User: The target is a DUF1893 domain-containing protein from Bacillota.

Target sequence: MNQAMKKAKETFAQGNYTCVWCRDDELLTSKEAGLRPLLTRIREGKDLSGFYAADKIVGRAAAFLYVKLGAAGVYAPVMSRGAKELLAEYNIPAEADELTENIRNRQNTGLCPMECAVSSCGSPEAAYAAILEAIRKMQQK

Starting minibinder: QPSRRLREFFREFYRFIEDFANGKIKSRQEVFMRSDGLFDQLERLEDEGAFKDPRERRYARARLEAISRYAIRGDVAEAARDFRRAQ

Structure prediction before any mutation:
Amino acid sequence: MNQAMKKAKETFAQGNYTCVWCRDDELLTSKEAGLRPLLTRIREGKDLSGFYAADKIVGRAAAFLYVKLGAAGVYAPVMSRGAKELLAEYNIPAEADELTENIRNRQNTGLCPMECAVSSCGSPEAAYAAILEAIRKMQQK
Amino acid sequence: QPSRRLREFFREFYRFIEDFANGKIKSRQEVFMRSDGLFDQLERLEDEGAFKDPRERRYARARLEAISRYAIRGDVAEAARDFRRAQ
């Protein structure tokens, strides 16, 4: 196991973080839910190439954003099969404790809105645009 | 109406706690998604100044953090047992 991946997983397991990212000795953490930590890094223009991530839940939406950010590997306690397949298509190693068919919304009544937003996307760029549009629509309600 | 949203928050919050402690939640995904939803509601209520007693806010946050932490470290059944022992 890569040492950065090991450190990310250990930090993640010991804290109350939604995600932990590690590259060499650089450690980034977040407690924000959903895609917000990833969207913030993209908006800031950060080059995260080579970071290993431990993330609480990874669906296709998060997977596309990790591809866009240049992640070197992703671990999640819960990952959708579609997300694992997507990361593999982009040669990003993916590890999960549990693979699930899909990521559900918070009411457990259907798919997560972000998963719906990226369901027909074929690229990280299309997915990023779709995610931003979905967020914009939800904020208008 | 902040008071209505606060009341709805605590109704969902206590239902989540009860479901988790009683083993009614079968997957880590459900634990994470319900707790994340409650964290988002908590943040909005905090931003609105809806908590008249800051101890209620801190209590709710501490409970959600504890459940999330247990579920990150183990399976749901183990997490629920650990949570009940800490009560």

Expert: All structures and binding effects discussed here are computed predictions, not measurements.

User: What does D36H+I72W do? The binder's Asp36 rests against target Ala33 and forms a salt bridge with Lys56, while its Ile72 lies against target Phe12 and Lys56.

Expert: It ranks far worse, with no reliable placement of the binder. Losing a negative charge and adding bulky rings beside target Lys56 may disrupt the fit, but either mutation could be responsible.

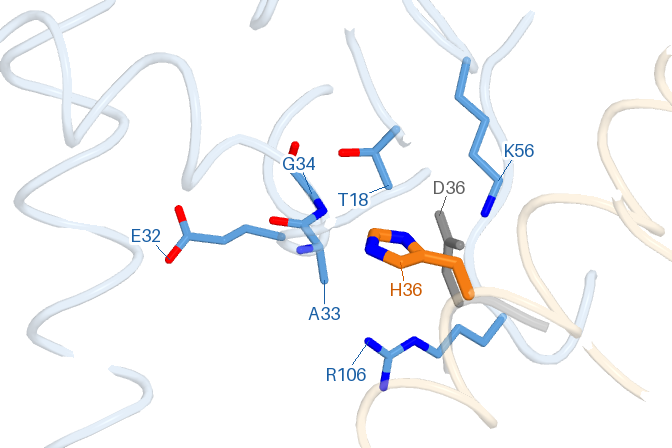
D36H near target Ala33 and Lys56, with the old side chain gray, the new one orange and target residues blue. Dashes in these pictures mark polar contacts in a single prediction; the text goes by what most predictions agree on, which may be fewer bonds.

User: And D40R+E65S+R73H? Binder Asp40 pairs with target Arg106, Glu65 touches target Asn16, and Arg73 hydrogen-bonds to the target backbone at Ala13.

Expert: Predicted binding is weaker. His73 keeps the backbone bond, but Ser65 hardly reaches Asn16, and Arg40 puts a positive charge near target Arg106. Binder Met33 also loses contact with Arg106, and Arg69 its bond to Asn16. Trading attraction for repulsion probably contributes.

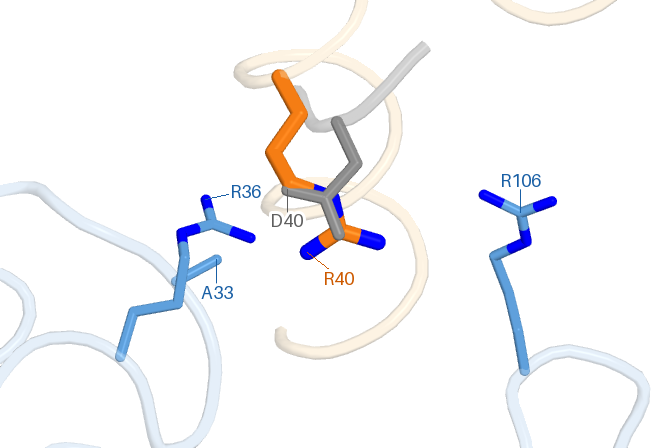
D40R beside target Arg36 and Arg106.

User: What about Q29Y+F32K+I72L? Binder Gln29 lies against target Val78, Ile103 and Arg104, hydrogen-bonding to Thr100 and the backbone of Asn102 and Arg104. Binder Phe32 contacts target Lys56, Ile57, Pro77 and Val78, and Ile72 meets Phe12 and Lys56.

Expert: This ranks far worse and yields no dependable pose. Tyrosine cannot reproduce glutamine's amide bonds, and lysine brings charge to a largely nonpolar patch, so there is more than one plausible cause.

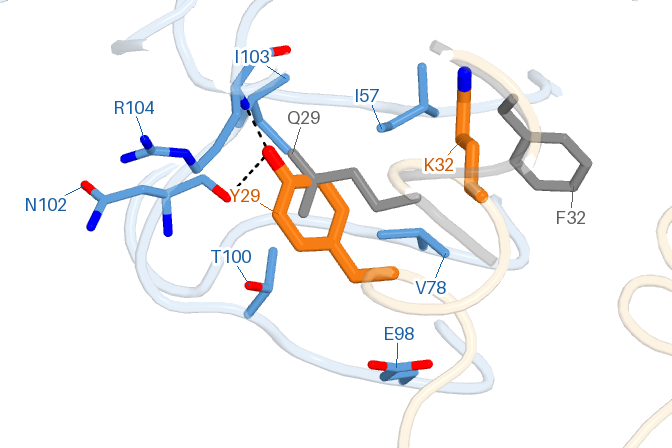
Q29Y and F32K near target Ile57, Val78 and Ile103.

User: How does G37H+E65N+I72Q fare? Binder Gly37 grazes target Arg106, Glu65 touches Asn16, and Ile72 sits against Phe12 and Lys56.

Expert: The modelled interface deteriorates. Yet each new residue gains a hydrogen bond to the target: His37 to Arg106, Asn65 to Asn16, and Gln72 to the Tyr17 backbone. The contacts do not explain the decline, though burying polar groups can cost more than their bonds repay.

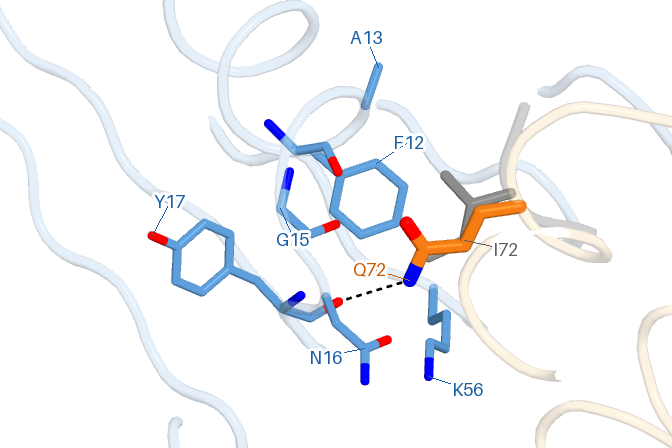
I72Q among target Phe12, Tyr17 and Lys56.

User: What happens with R28K+F39L+R69K? Binder Arg28 touches target Pro77 and pairs with Asp97, Phe39 has no lasting target contact, and Arg69 hydrogen-bonds to target Asn16.

Expert: It ranks far better and becomes the parent sequence. Lys28 keeps the Asp97 salt bridge and adds a hydrogen bond from its backbone to target Glu98. Lys69 shifts to target Gln14, bonding to its backbone, while Leu39 makes no regular contact. The slimmer lysines may let the helices settle more closely, although no mutation is isolated.

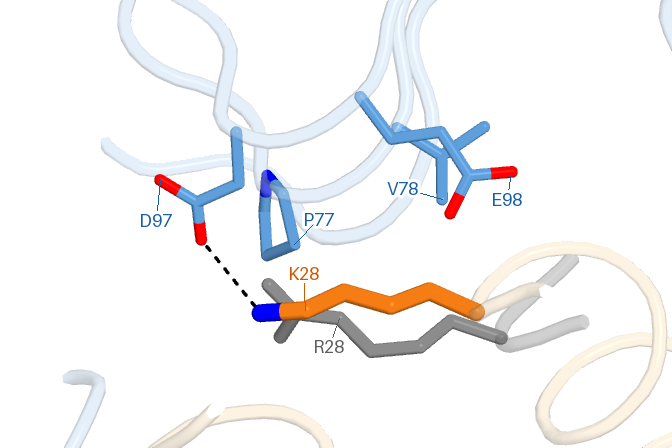
R28K beside target Pro77, Asp97 and Glu98.

User: From there, what of E30Q+S68D+R73N? Binder Glu30 only brushes target Asn108, as Ser68 does Lys56, and Arg73 bonds to the Ala13 backbone.

Expert: Predicted binding is stronger, and all three enter the parent sequence. Gln30 bonds to the target's Asn105 backbone and rests on Asn108, Asp68 forms a salt bridge with Lys56, and Asn73 keeps the Ala13 bond while also nestling against that residue. Binder Met33 gains target Ile103 and Cys112, though Lys28 loses its Glu98 bond. Better polar pairing is a likely explanation.

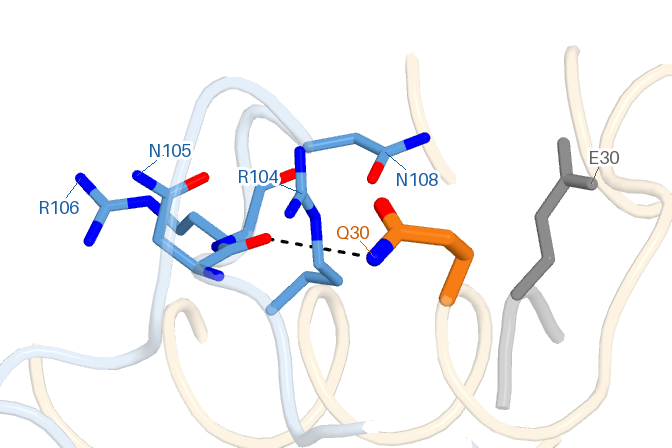
E30Q near target Asn105 and Asn108.

User: What does E43R+D68S give? Binder Glu43 touches target Glu32, bonds to the Ala33 backbone and pairs with Arg36. Binder Asp68 pairs with target Lys56.

Expert: The modelled interface deteriorates sharply. Arg43 faces the like charge of target Arg36, and Ser68 offers Lys56 only a hydrogen bond. Binder Ser35 also loses its bond to that lysine. Both mutations remove an acid from beside a positive target residue, which probably matters.

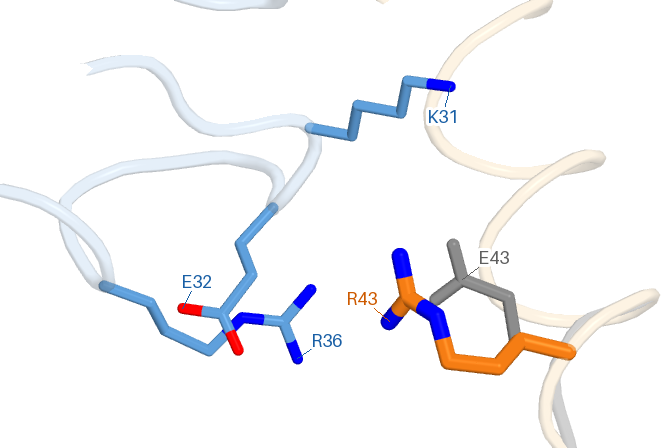
E43R near target Glu32 and Arg36, with the old binder laid onto the new pose.

User: And Q29D+D40Q+E65T? Binder Gln29 sits among target Ile57, Val78 and Ile103, bonding to the Asn102 and Arg104 backbone. Binder Asp40 now pairs with target Arg36, and Glu65 pairs with Lys31 while touching Asn16.

Expert: The variant ranks far worse, and its position on the target is uncertain. Aspartate is shorter than glutamine and cannot donate the same hydrogen bonds, but the removal of the acids at 40 and 65 could also be responsible.

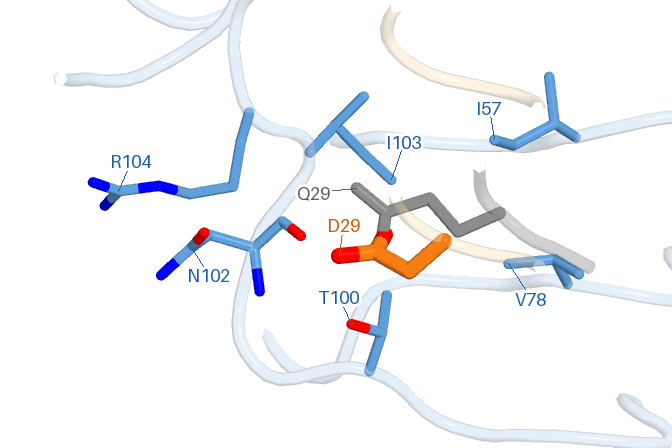
Q29D near target Val78, Asn102 and Arg104.

User: How about F32Y+R57E+N73R? Binder Phe32 contacts target Lys56, Pro77 and Val78, Arg57 has no regular target partner, and Asn73 bonds to the Ala13 backbone.

Expert: Predicted binding is much weaker. Tyr32 occupies the same patch, and Glu57 stays clear of the target. Arg73 does not recover the Ala13 bond it made in the starting design, and binder Lys69 loses its packing against target Gln14. That loosening of the third helix may matter, as may placing a hydroxyl in nonpolar surroundings.

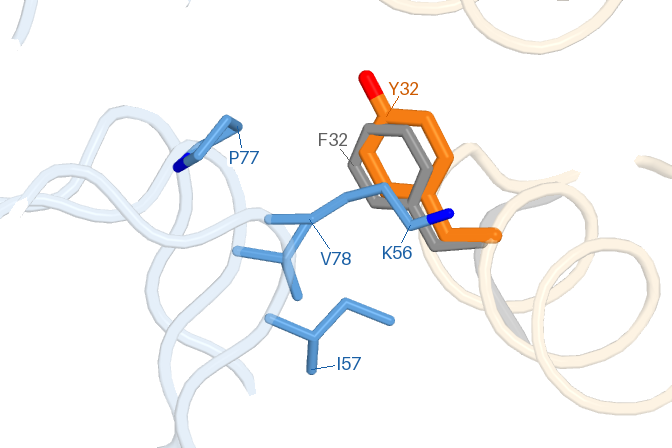
F32Y against target Lys56, Ile57, Pro77 and Val78.

User: What comes of L39M+D68S+N73V? Binder Leu39 skims target Thr18, Ala33 and Lys56, Asp68 pairs with Lys56, and Asn73 bonds to Ala13.

Expert: It ranks far worse. Met39 has no persistent contact, Ser68 scarcely reaches Lys56, and Val73 loses the Ala13 bond. Binder Gln30 and Ser35 lose their hydrogen bonds too. Both variants containing D68S fall steeply, which suggests that Asp68 matters without isolating it.

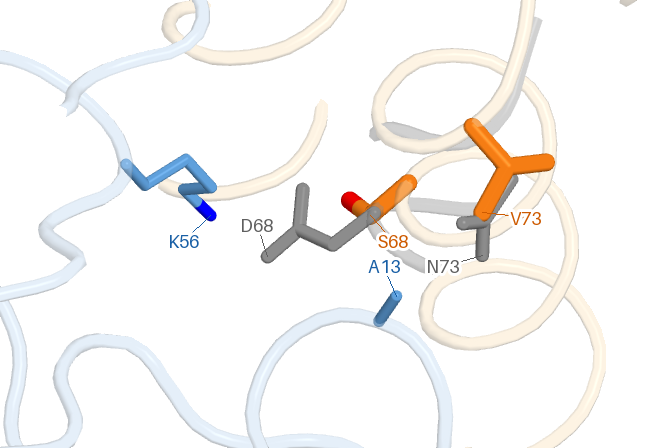
N73V and D68S beside target Ala13 and Lys56.

User: What about E12I+R61Y+I72M? Binder Glu12 and Arg61 lightly touch target Arg106 and Lys31, respectively, and Ile72 rests on target Phe12.

Expert: This is predicted to weaken binding. Ile12 and Tyr61 make no lasting contact. Met72 reaches target Phe12 and Lys56, but neighbouring Asn73 loses Ala13, and Lys69 no longer lies against Gln14. The longer methionine may nudge that end of the helix out of place.

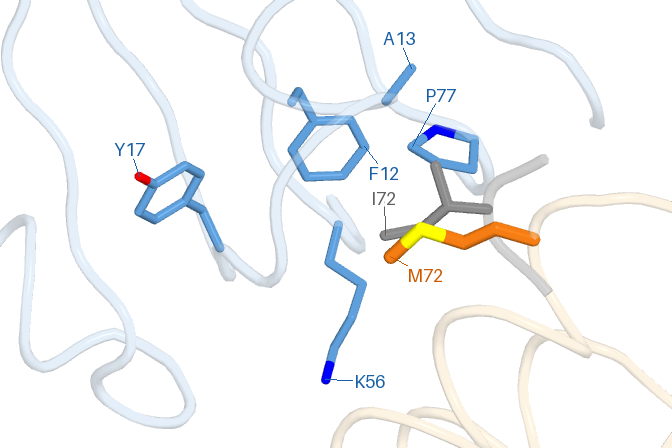
I72M near target Phe12, Ala13 and Lys56.

User: And D36N+E43L+E56L? Binder Asp36 pairs with target Lys56, Glu43 engages target Glu32, Ala33 and Arg36, and binder Glu56 has no regular target contact.

Expert: It ranks about the same, so the parent sequence stays. Asn36 hydrogen-bonds to target Lys56 and touches Ala33, Leu43 leans on Arg36, and Leu56 remains uninvolved. Binder Leu39 gains target Ala33, while Glu65 loses its Lys31 salt bridge. New packing may offset the lost charge pairs.

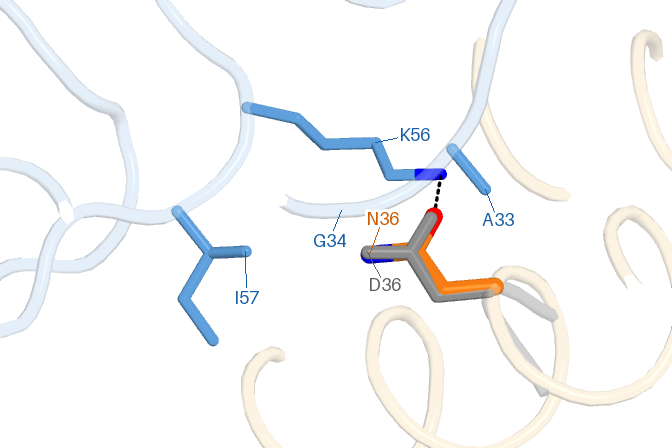
D36N beside target Ala33 and Lys56.

User: What does Q30G+F32R+N73K do? Binder Gln30 engages target Asn105 and Asn108, Phe32 lies on Lys56, Pro77 and Val78, and Asn73 bonds to Ala13.

Expert: It ranks far worse, with no trustworthy binding pose. Arginine, like lysine earlier, probably suits the nonpolar patch poorly. Glycine also removes a bonding side chain and may loosen the helix.

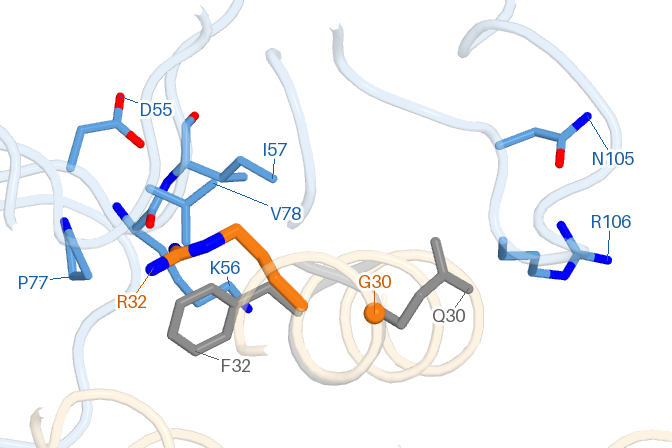
F32R and Q30G near target Pro77, Val78 and Asn105, with the variant laid onto the earlier design's pose.

User: How does D36N+R63Q fare? Binder Asp36 pairs with target Lys56, and Arg63 has no lasting target contact.

Expert: The modelled interface improves, making this the parent sequence. Asn36 hydrogen-bonds to Lys56, Gln63 makes no regular contact, and binder Glu43 packs less against target Arg36. With Asp68 already pairing with Lys56, a neutral partner may suffice. Still, the contacts do not explain the gain, and D36N appeared earlier in a variant that ranked level.

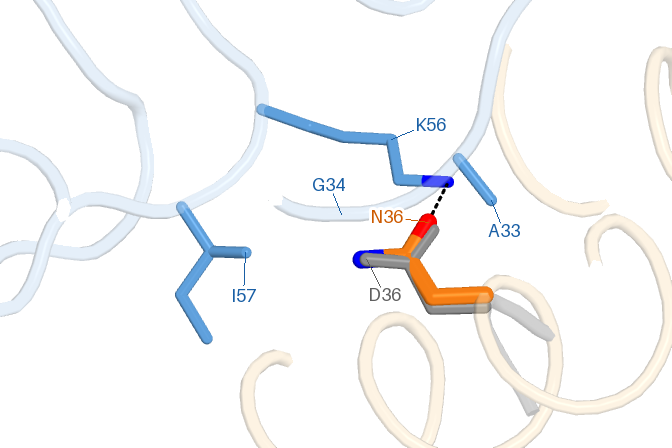
D36N near target Gly34, Lys56 and Ile57.

User: What of R15E+E43L+A62S? Binder Arg15 and Ala62 have no regular target partners, while Glu43 touches target Glu32, bonds to Ala33 and pairs with Arg36.

Expert: Predicted binding is essentially unchanged, and the parent sequence is kept. Glu15 and Ser62 stay out of the interface, Leu43 only grazes the target, and binder Leu39 again gains target Ala33. The salt bridge at 43 therefore seems dispensable.

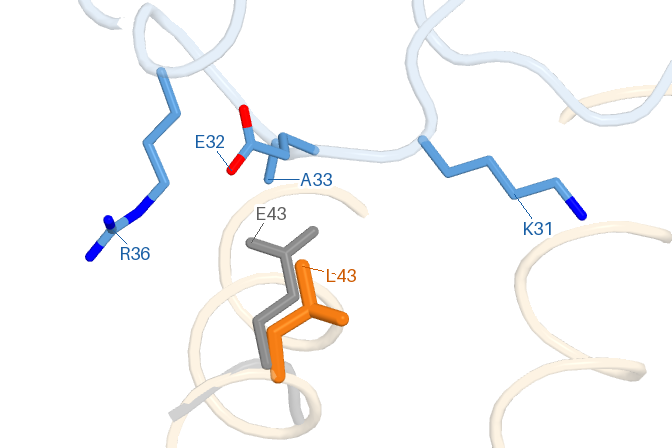
E43L near target Glu32, Ala33 and Arg36.

User: And S35K+E65R+D68N? Binder Ser35 hydrogen-bonds to target Lys56, Glu65 touches Asn16 and pairs with Lys31, and Asp68 pairs with Lys56.

Expert: This ranks far worse, without a credible pose. Every mutation makes the binder more positive opposite target Lys31 or Lys56, so lost attraction and added repulsion are likely causes.

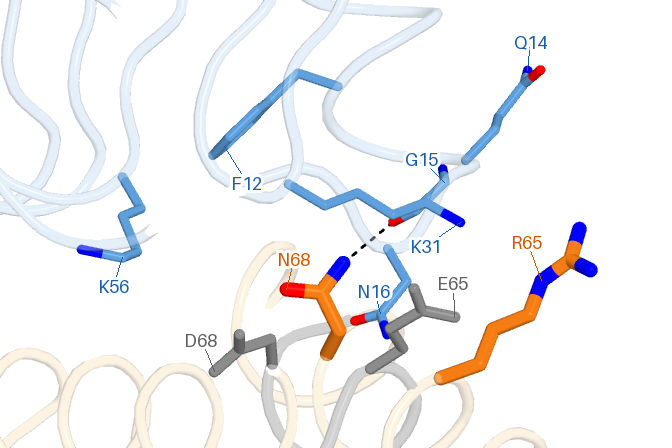
E65R and D68N near target Asn16, Lys31 and Lys56.

User: What happens with F32Q+D40Y+K69T? Binder Phe32 covers target Lys56, Ile57, Pro77 and Val78, Asp40 pairs with Arg36, and Lys69 bonds to the Gln14 backbone.

Expert: The ranking is far worse, and the binder has no well-defined placement. Glutamine lacks the ring's nonpolar surface, tyrosine lacks the charge, and threonine is probably too short to reach Gln14. Their contributions cannot be separated.

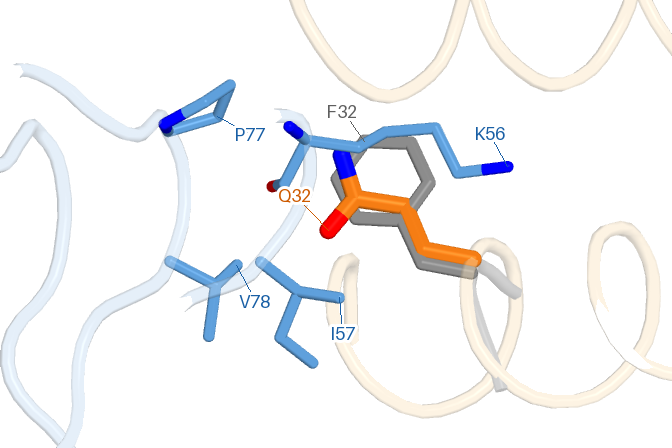
F32Q near target Ile57, Pro77 and Val78, with the variant laid onto the earlier design's pose.

User: Which design is best overall?

Expert: The one carrying R28K+E30Q+D36N+F39L+R63Q+S68D+R69K+R73N. It ranks far better than the start, and its interface is predicted with confidence.

Final sequence: QPSRRLREFFREFYRFIEDFANGKIKSKQQVFMRSNGLLDQLERLEDEGAFKDPRERRYARAQLEAIDKYAINGDVAEAARDFRRAQ

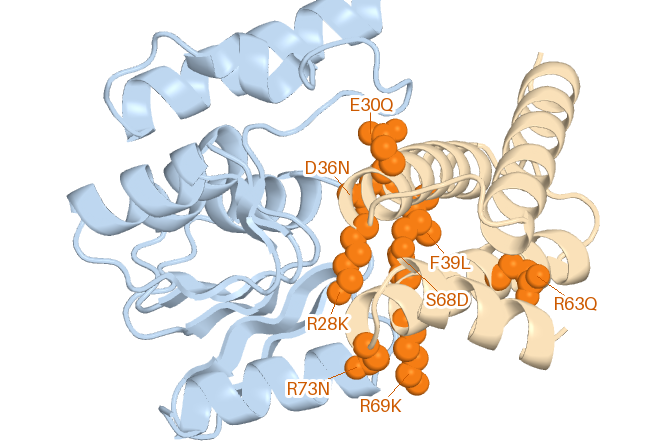
The final complex, with the target pale blue, the binder pale orange and side chains that differ from the start as orange spheres.

User: What does this target want from a binder?

Expert: The predictions favor a second helix with Phe32 and Met33 covering the target's nonpolar patch of Ile57, Pro77, Val78 and Ile103. Beside them, the amides of binder Gln29 and Gln30 bond to the target loop from Asn102 to Asn105, and Lys28 rests on Val78 and Glu98. On the third helix, they favor Ile72 against target Phe12, with Lys69 and Asn73 bonding to the backbone of Gln14 and Ala13.

The target's positive residues are best met by acids or neutral polar groups: binder Asp68, Ser35 and Asn36 around Lys56, Asp40 opposite Arg36, and Glu65 opposite Lys31. Binder position 43 tolerates leucine as well as glutamate.

The predictions disfavor positive side chains at binder positions 35, 40, 43 and 65, and replacing Gln29, Phe32, Asp68 or Ile72. Because mutations always come in groups, these preferences are inferences, best supported where a pattern repeats, as it does for Phe32 and Asp68.